# Substitutions in a nanobody against a GGDEF domain-containing protein

The target is a GGDEF domain-containing protein from Klebsiella pneumoniae.

Target sequence: LMTDESLRKAKKKKNTFCVLIIDLDNFKPINDNFGHSEGNEVLCNFADMLEDLSSSKSVVARLGGDEFGVLLPESTYKEAEEFLHKLRAGITSYNLNSQKKYNIDFSAGIIEYDEKIHTECSAIMQDADERMYEIKKGKR

Starting nanobody, numbered sequentially along the chain: QVQLVESGGGLVQPGRSLRLSCAASGYNFSYLTMAWYRQAPGKQRELVASIIAEEYIDYADSVKGRFTISRDNGKNTVYLQMNSLKPEDTAVYYCNVGKDRYWGQGTQVTVSS

Predicted starting complex, target first:
Amino acid sequence: LMTDESLRKAKKKKNTFCVLIIDLDNFKPINDNFGHSEGNEVLCNFADMLEDLSSSKSVVARLGGDEFGVLLPESTYKEAEEFLHKLRAGITSYNLNSQKKYNIDFSAGIIEYDEKIHTECSAIMQDADERMYEIKKGKR
Amino acid sequence: QVQLVESGGGLVQPGRSLRLSCAASGYNFSYLTMAWYRQAPGKQRELVASIIAEEYIDYADSVKGRFTISRDNGKNTVYLQMNSLKPEDTAVYYCNVGKDRYWGQGTQVTVSS
């Protein structure tokens, strides 16, 4: 799990880092149409993708039912974008090869640490939550 | 249960080719990184090649231009085509899926006169 302590450790390293907030699109219909067991498989596969793309220094955490956080220590905004591009490629490959009657997709927000704005670890998480809200709002 | 089974290793003369295969079973791994690592006696295991989806490919400098990684997601299989083999390529080659997650038992490649 991503915690305030994990964020404090990244901040203490005094390097730029990024936090990704990622949400599975339309996850509830998968549960509703195909069952809770199918939904759990989707969550596990998605978590596997996140772990696969992460380094040993990264932190992957499930923040809620279909929401995930990724702490990318020592990373720039561009490197966080590259992470998301690779995740998108993996999702595309999964959808092409899963033989399921549904596709999975995700929405993500990137917060690059800025010591002038993120004076507390909670400020980083609130910034990420606000970004995710705007992304979800644009899709509704 | 996840299993990774390598095949295609053997003894060959310098300048020849080998093709390694690694069949993965137990899950559909089309969404994970597949890779080949190798370990020569007394040396650390090193990445040889990796592939994400069919799009993001990376090679060790020592094998660029000679080795080609590919995958067939329909068969859950990753391949390593090894051309222009050199004695320095002698090692146990390991199939890997999901970075630190799944490893095969390895297949020996020996390049010798």
């Amino acid at each position: 799990l991503m915690t305030d302590e994990s964020l404090r450790k990244a901040k203490k390293k005094k390097n730029t880092f990024c936090v990704l907030i990622i949400d599975l699109d339309n996850f509830k219909p998968i549960n509703d149409n195909f069952g809770h067991s199918e939904g759990n498989e989707v969550l596990c596969n998605f978590a596997d993708m996140l772990e696969d793309l992460s380094s040993s220094k990264s932190v992957v955490a499930r923040l809620g039912g279909d929401e995930f956080g990724v702490l990318l220590p020592e990373s720039t905004y561009k490197e966080a974008e590259e992470f998301l591009h690779k995740l998108r490629a993996g999702i595309t490959s999964y959808n092409l090869n899963s033989q399921k009657k549904y596709n999975i997709d995700f929405s993500a927000g990137i917060i690059e640490y800025d010591e002038k704005i993120h004076t507390e670890c909670s400020a980083i998480m609130q910034d990420a939550d606000e970004r995710m809200y705007e992304i979800k709002k644009g899709k509704r | 249960q996840v299993q990774l089974v390598e095949s295609g290793g053997g003894l060959v003369q310098p300048g020849r080719s080998l093709r390694l295969s690694c069949a993965a079973s137990g899950y559909n791994f089309s969404y994970l990184t597949m890779a080949w690592y190798r370990q020569a006696p007394g040396k650390q295991r090193e990445l040889v090649a990796s592939i994400i989806a069919e799009e993001y490919i990376d090679y060790a400098d020592s094998v660029k231009g000679r080795f080609t990684i590919s995958r067939d997601n329909g068969k859950n299989t990753v391949y390593l085509q090894m051309n222009s083999l050199k004695p320095e390529d002698t090692a146990v080659y390991y199939c890997n899926v999901g970075k630190d997650r799944y490893w095969g038992q390895g297949t020996q490649v020996t390049v010798s006169s």

Every structure and outcome here is a computed prediction, with no measurement behind it.

## 1. Glutamate in place of Tyr31

The mutant with glutamate in place of Tyr31, in the binder's CDR1, is predicted to bind far less tightly than the incumbent, the starting design. The tyrosine hydrogen-bonds to target Asn45 and rests against Asn45, Met49 and Tyr94. With glutamate, no reliable binding mode emerges. A charged carboxylate is probably a poor substitute for a ring beside methionine and tyrosine.

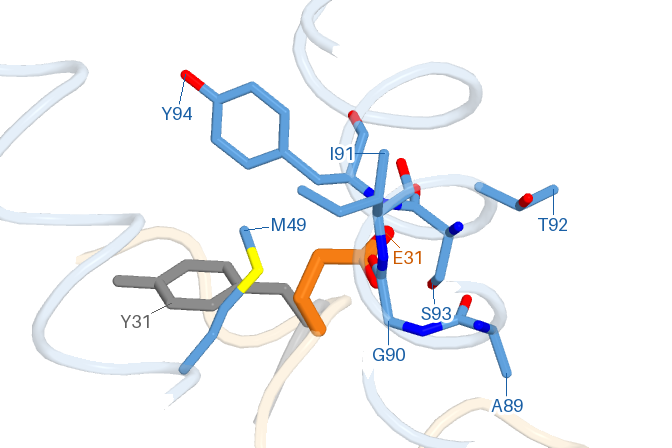
Glutamate in place of Tyr31, laid onto the incumbent's pose, with the old side chain gray, the new one orange and target residues, including Met49 and Tyr94, blue. These views use one predicted model apiece and draw its polar contacts as dashes; the discussion ignores those that don't recur across predictions.

## 2. Phenylalanine in place of Leu32

If phenylalanine is put in place of Leu32 in CDR1, the target is expected to find the binder an essentially unchanged partner. Either side chain lies against target Asp48 and Asp52, and binder Asn28 gains a contact with target Tyr94. The site apparently accepts a larger hydrophobic group without rewarding it, and leucine stays.

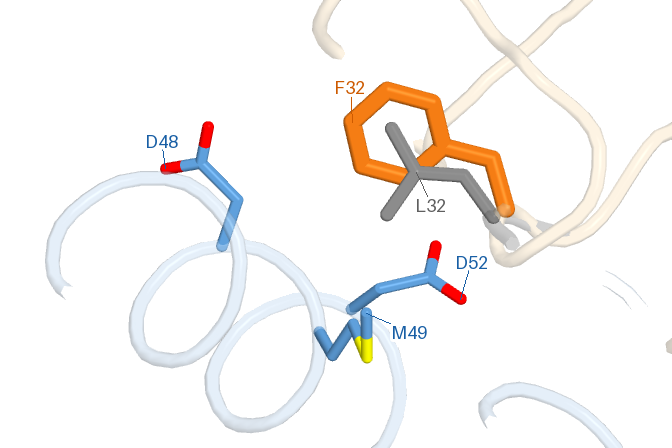
Phenylalanine in place of Leu32, with target Asp48, Met49 and Asp52.

## 3. Leucine in place of Lys99, serine in place of Arg101

Think of leucine in place of Lys99 and serine in place of Arg101, both in CDR3, as a large downgrade to predicted binding. Lys99 leans on target Asp52 and hydrogen-bonds to the backbone of target Ser54, while Arg101 forms a salt bridge with target Asp48. The mutant cannot be placed with confidence. Removing positive charge opposite an acidic surface is a likely cause, though neither substitution can be blamed individually.

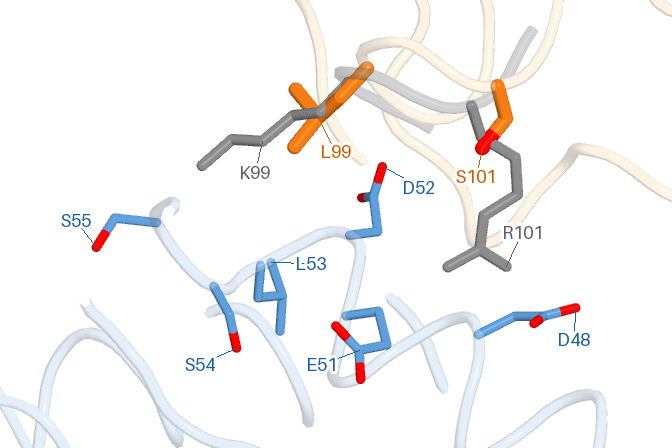
Leucine in place of Lys99 and serine in place of Arg101, with target Asp48, Asp52 and Ser54.

## 4. Asparagine in place of Tyr31, alanine in place of Leu32

For the mutant with asparagine in place of Tyr31 and alanine in place of Leu32, modelled binding deteriorates sharply. The original CDR1 pair covers target Asn45, Asp48, Met49, Asp52 and Tyr94, whereas the smaller pair yields no convincing complex. Lost nonpolar surface plausibly accounts for this, but the mutant does not separate the two positions.

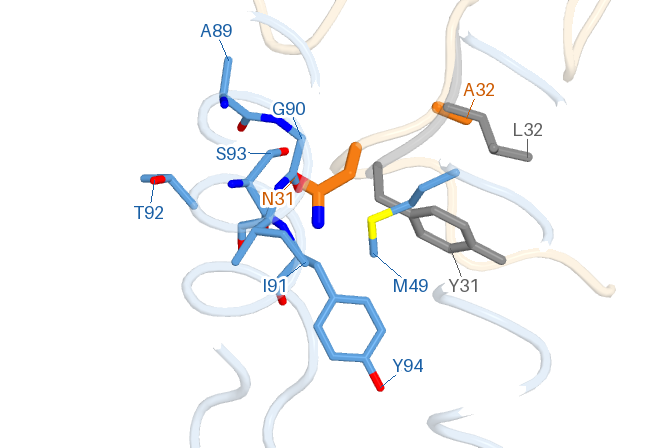
Asparagine in place of Tyr31 and alanine in place of Leu32, laid onto the incumbent's pose, with target Met49 and Tyr94.

## 5. Proline in place of Thr33, arginine in place of Lys99

With proline in place of Thr33 in CDR1 and arginine in place of Lys99 in CDR3, predicted affinity decreases greatly. Thr33 hydrogen-bonds to target Asp52 through backbone and side chain, and Lys99 touches the same aspartate. The mutant has no dependable pose. Proline lacks both the amide hydrogen and the hydroxyl, making it the likelier cause, but arginine may contribute despite preserving the charge.

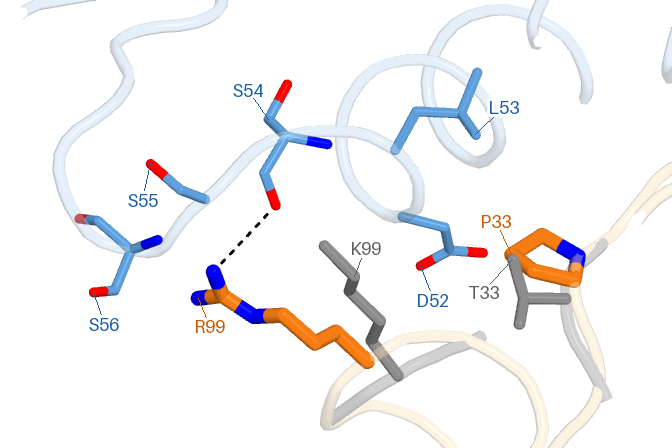
Proline in place of Thr33 and arginine in place of Lys99, with target Asp52, Leu53 and Ser54.

## 6. Leucine in place of Ile52

The mutant with leucine in place of Ile52, in CDR2, is predicted to form a tighter complex and becomes the incumbent. Both isomers sit against target Lys86, so the contacts do not explain the gain. Moving the branch one carbon outward may improve the fit along the lysine's hydrocarbon stem.

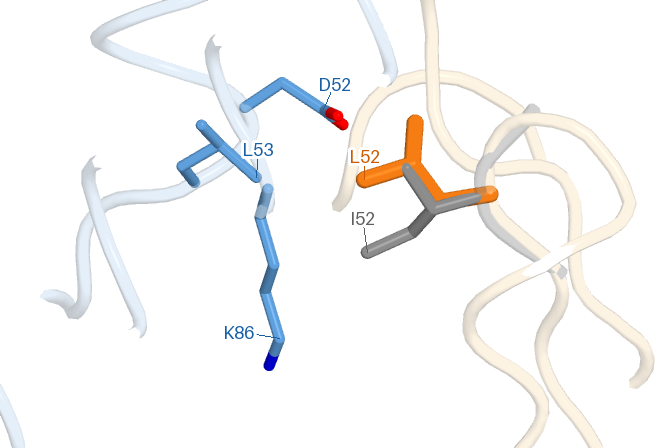
Leucine in place of Ile52, with target Asp52, Leu53 and Lys86.

## 7. Arginine in place of Tyr56

If arginine is introduced in place of Tyr56 in CDR2, the target is expected to find the binder a much looser partner. The tyrosine lies across target His85, Lys86 and Ala89, on a helix. With arginine, the binder's placement becomes uncertain. The substitution removes an aromatic face and brings positive charge near Lys86, and either could be costly.

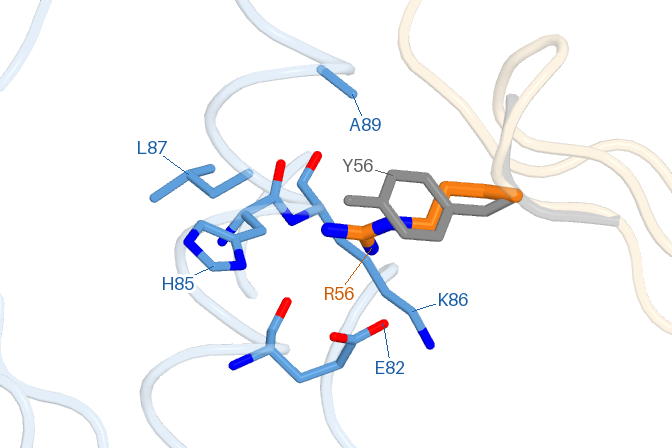
Arginine in place of Tyr56, laid onto the incumbent's pose, with target His85, Lys86 and Ala89.

## 8. Phenylalanine in place of Leu52, arginine in place of Tyr56

Phenylalanine in place of Leu52 and arginine in place of Tyr56 amount to a severe downgrade in computed binding. Both original CDR2 residues meet target Lys86, and no trustworthy arrangement survives their replacement. Because Arg56 alone is already very damaging, this mutant shows only that phenylalanine does not rescue it.

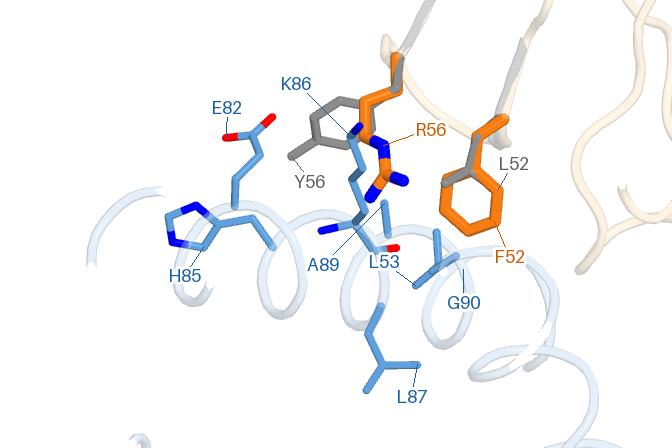
Phenylalanine in place of Leu52 and arginine in place of Tyr56, laid onto the incumbent's pose, with target His85, Lys86 and Ala89.

## 9. Valine in place of Glu55

For the mutant with valine in place of Glu55, in CDR2, predicted binding persists about unchanged. The glutamate only grazes target Ala89, and valine makes no lasting contact. A position so peripheral seems indifferent to this exchange of charge for hydrophobicity. The substitution is not carried forward.

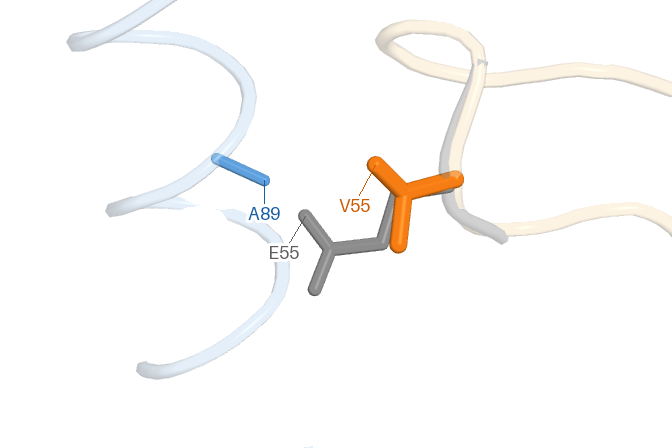
Valine in place of Glu55, with target Ala89.

## 10. Proline in place of Leu52

As a result of proline in place of Leu52, computed affinity falls steeply. Leucine rests on target Lys86, whereas the proline mutant finds no well-defined position. Proline has less reach than leucine or isoleucine, and its ring may also distort the backbone of CDR2.

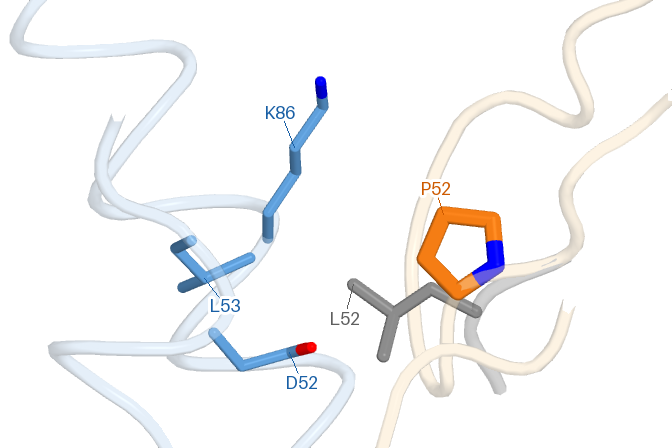
Proline in place of Leu52, laid onto the incumbent's pose, with target Asp52, Leu53 and Lys86.

## 11. Asparagine in place of Tyr31

With asparagine in place of Tyr31, the modelled complex is far less tight than the incumbent's. The tyrosine's contacts with target Asn45, Met49 and Tyr94 give way to an unresolved binding mode, this time with binder Leu32 intact. Asparagine and glutamate can both form hydrogen bonds, so their poor showing suggests that this CDR1 site needs the ring's reach and surface.

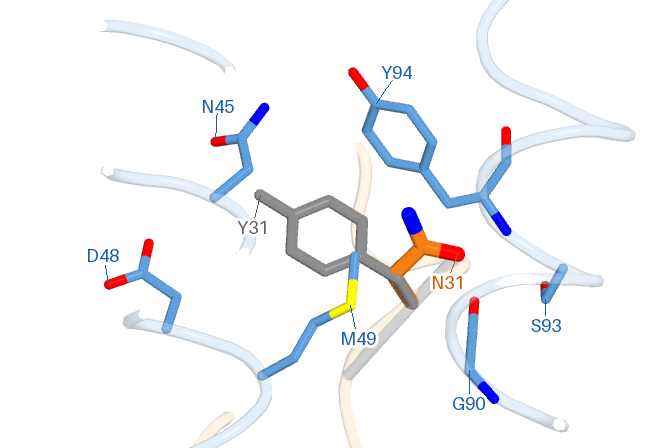
Asparagine in place of Tyr31, laid onto the incumbent's pose, with target Asn45, Met49 and Tyr94.

## 12. Arginine in place of Gly98

If arginine stands in place of Gly98 in CDR3, the binder is expected to remain much the same partner. Glycine scarcely reaches target Asp52, while arginine lies against target Asp48 and forms salt bridges with it and Glu51. Binder Leu32 also picks up target Met49, but binder Arg101 loses its bridge to Asp48. The arginines may be competing, so that gains and losses cancel. Glycine stays.

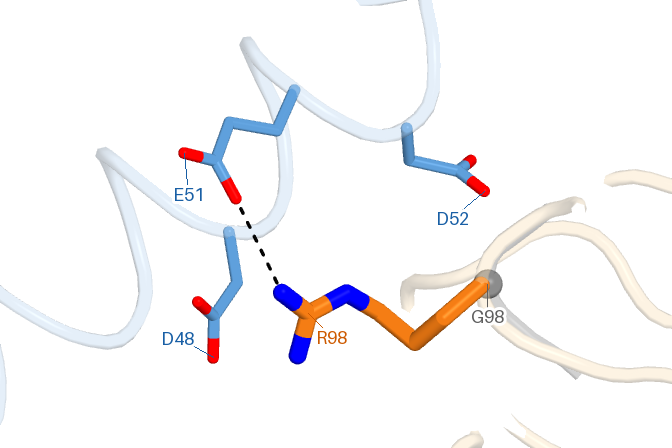
Arginine in place of Gly98, with target Asp48, Glu51 and Asp52.

## 13. Glutamine in place of Leu32

Think of glutamine in place of Leu32 as a major downgrade to predicted binding. This CDR1 leucine nestles against target Asp48 and Asp52, and glutamine leaves no credible docked structure. Since phenylalanine is tolerated, the position appears to need hydrophobicity more than a particular shape, even though its neighbours on the target are acidic.

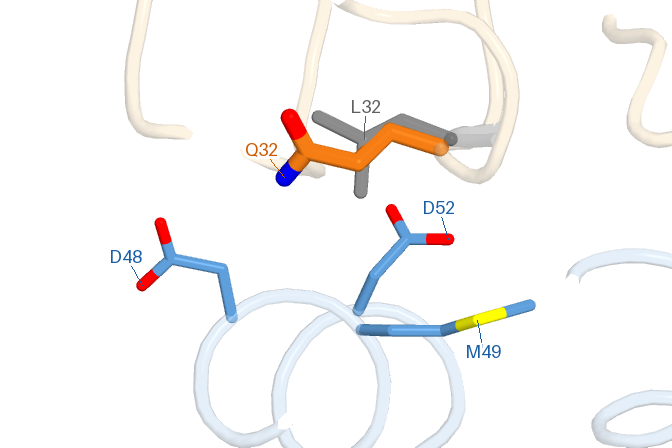
Glutamine in place of Leu32, with target Asp48, Met49 and Asp52.

## 14. Proline in place of Ser30, serine in place of Glu55

For the mutant with proline in place of Ser30 in CDR1 and serine in place of Glu55 in CDR2, predicted binding improves, and both substitutions join the incumbent. Pro30 keeps the backbone hydrogen bond to target Ser93 and the contact with target Asn97, and also presses against Ser93. Binder Ser55, like the glutamate, only brushes target Ala89. Proline may stiffen the loop in a useful shape, but the credit belongs to the pair.

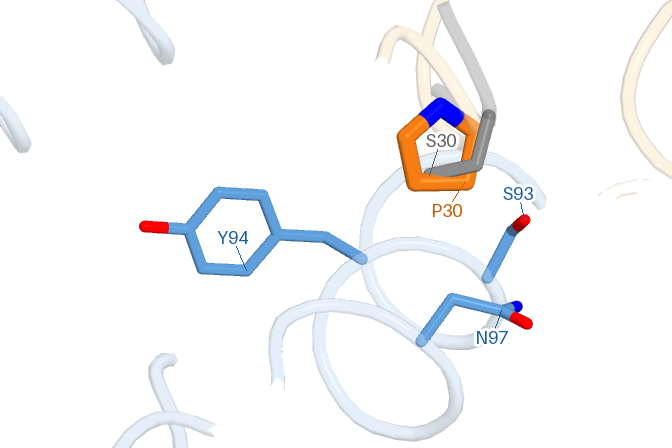
Proline in place of Ser30, with target Ser93, Tyr94 and Asn97.

## 15. Alanine in place of Gly98

As a result of alanine in place of Gly98, modelled affinity decreases. Both residues make only glancing contact with target Asp52, which leaves the loss unexplained. CDR3 may benefit from glycine's backbone freedom, a loss that arginine could offset with salt bridges and alanine could not.

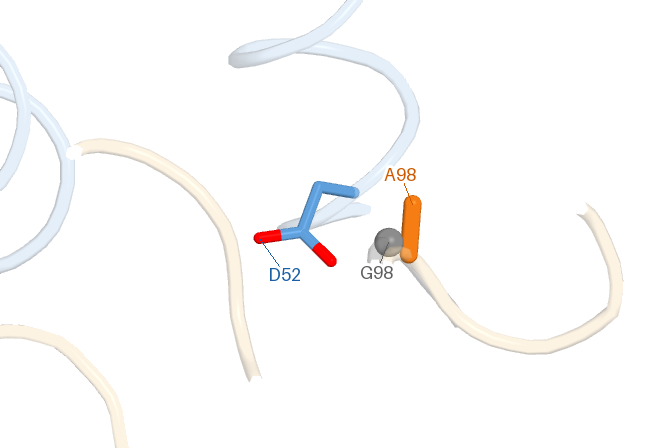
Alanine in place of Gly98, with target Asp52.

## 16. Lysine in place of Arg101

The mutant with lysine in place of Arg101, in CDR3, is predicted to bind more tightly than the incumbent and replaces it. Lysine keeps the salt bridge to target Asp48 and adds close packing there. Elsewhere, binder Tyr27 meets target Glu41, binder Leu32 meets target Met49, and the backbone of binder Lys99 hydrogen-bonds to target Asp52, while binder Tyr31 loses touch with target Gly90. The smaller cation may let the whole interface settle differently.

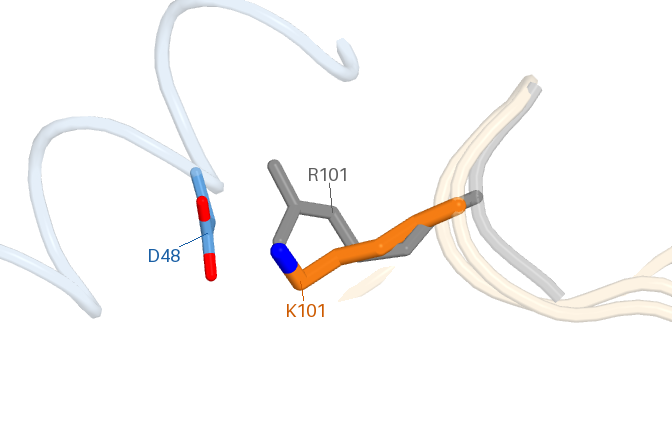
Lysine in place of Arg101, with target Asp48.

## 17. Lysine in place of Pro30

If lysine is put in place of Pro30 in CDR1, the target is expected to find the binder a far looser partner. Lysine still touches target Asn97 and now hydrogen-bonds to its backbone, but the bond to target Ser93, made by both serine and proline, disappears. Binder Tyr27 trades its hold on target Glu41 for a hydrogen bond to target Asp48, and framework Asn73 parts from target Asn97. The long side chain probably shifts the loop, and the incumbent stands.

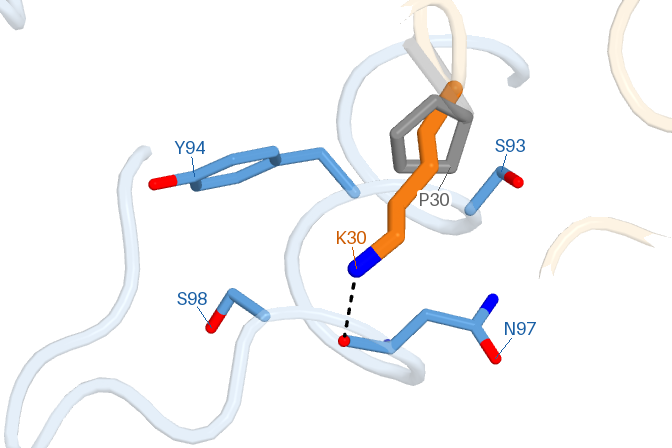
Lysine in place of Pro30, with target Ser93, Tyr94, Asn97 and Ser98.

## What this target wants from a binder

The best design carries Pro30, Leu52, Ser55 and Lys101. Its interface is modelled with confidence, and it is predicted to bind far better than the starting nanobody.

Final sequence: QVQLVESGGGLVQPGRSLRLSCAASGYNFPYLTMAWYRQAPGKQRELVASILAESYIDYADSVKGRFTISRDNGKNTVYLQMNSLKPEDTAVYYCNVGKDKYWGQGTQVTVSS

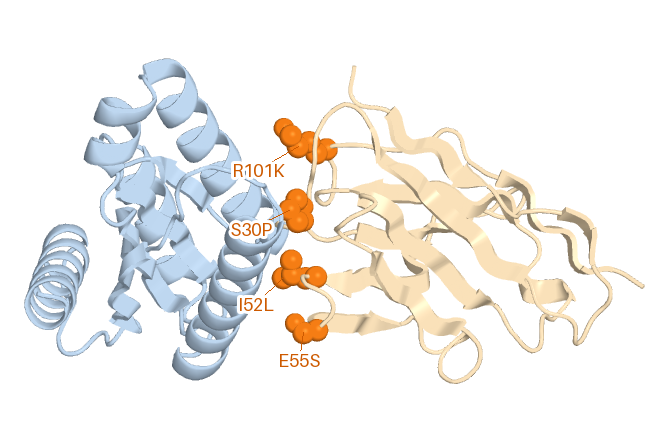
The final complex, with the target pale blue, the binder pale orange and side chains that differ from the start as orange spheres.

The predictions favor a binder that combines nonpolar packing on the target's helices with positive charge beside their acidic residues. In CDR1, that means tyrosine at 31 against target Asn45, Met49 and Tyr94, and leucine or phenylalanine at 32. In CDR2, it means leucine at 52 and tyrosine at 56, both on target Lys86. Lysine is preferred to arginine at 101, opposite target Asp48. Binder Thr33 and Lys99 hold target Asp52, although neither is varied alone, and Tyr27, never varied, hydrogen-bonds to target Glu41 and Asn45. Proline at 30, which preserves the backbone bond to target Ser93, is favored together with serine at the peripheral position 55.

The predictions disfavor glutamate or asparagine at 31, glutamine at 32, proline at 52, arginine at 56, lysine at 30, alanine at 98, and removing the charges at 99 and 101 together. They also suggest that a new salt bridge or hydrogen bond is worth little if it displaces an existing one.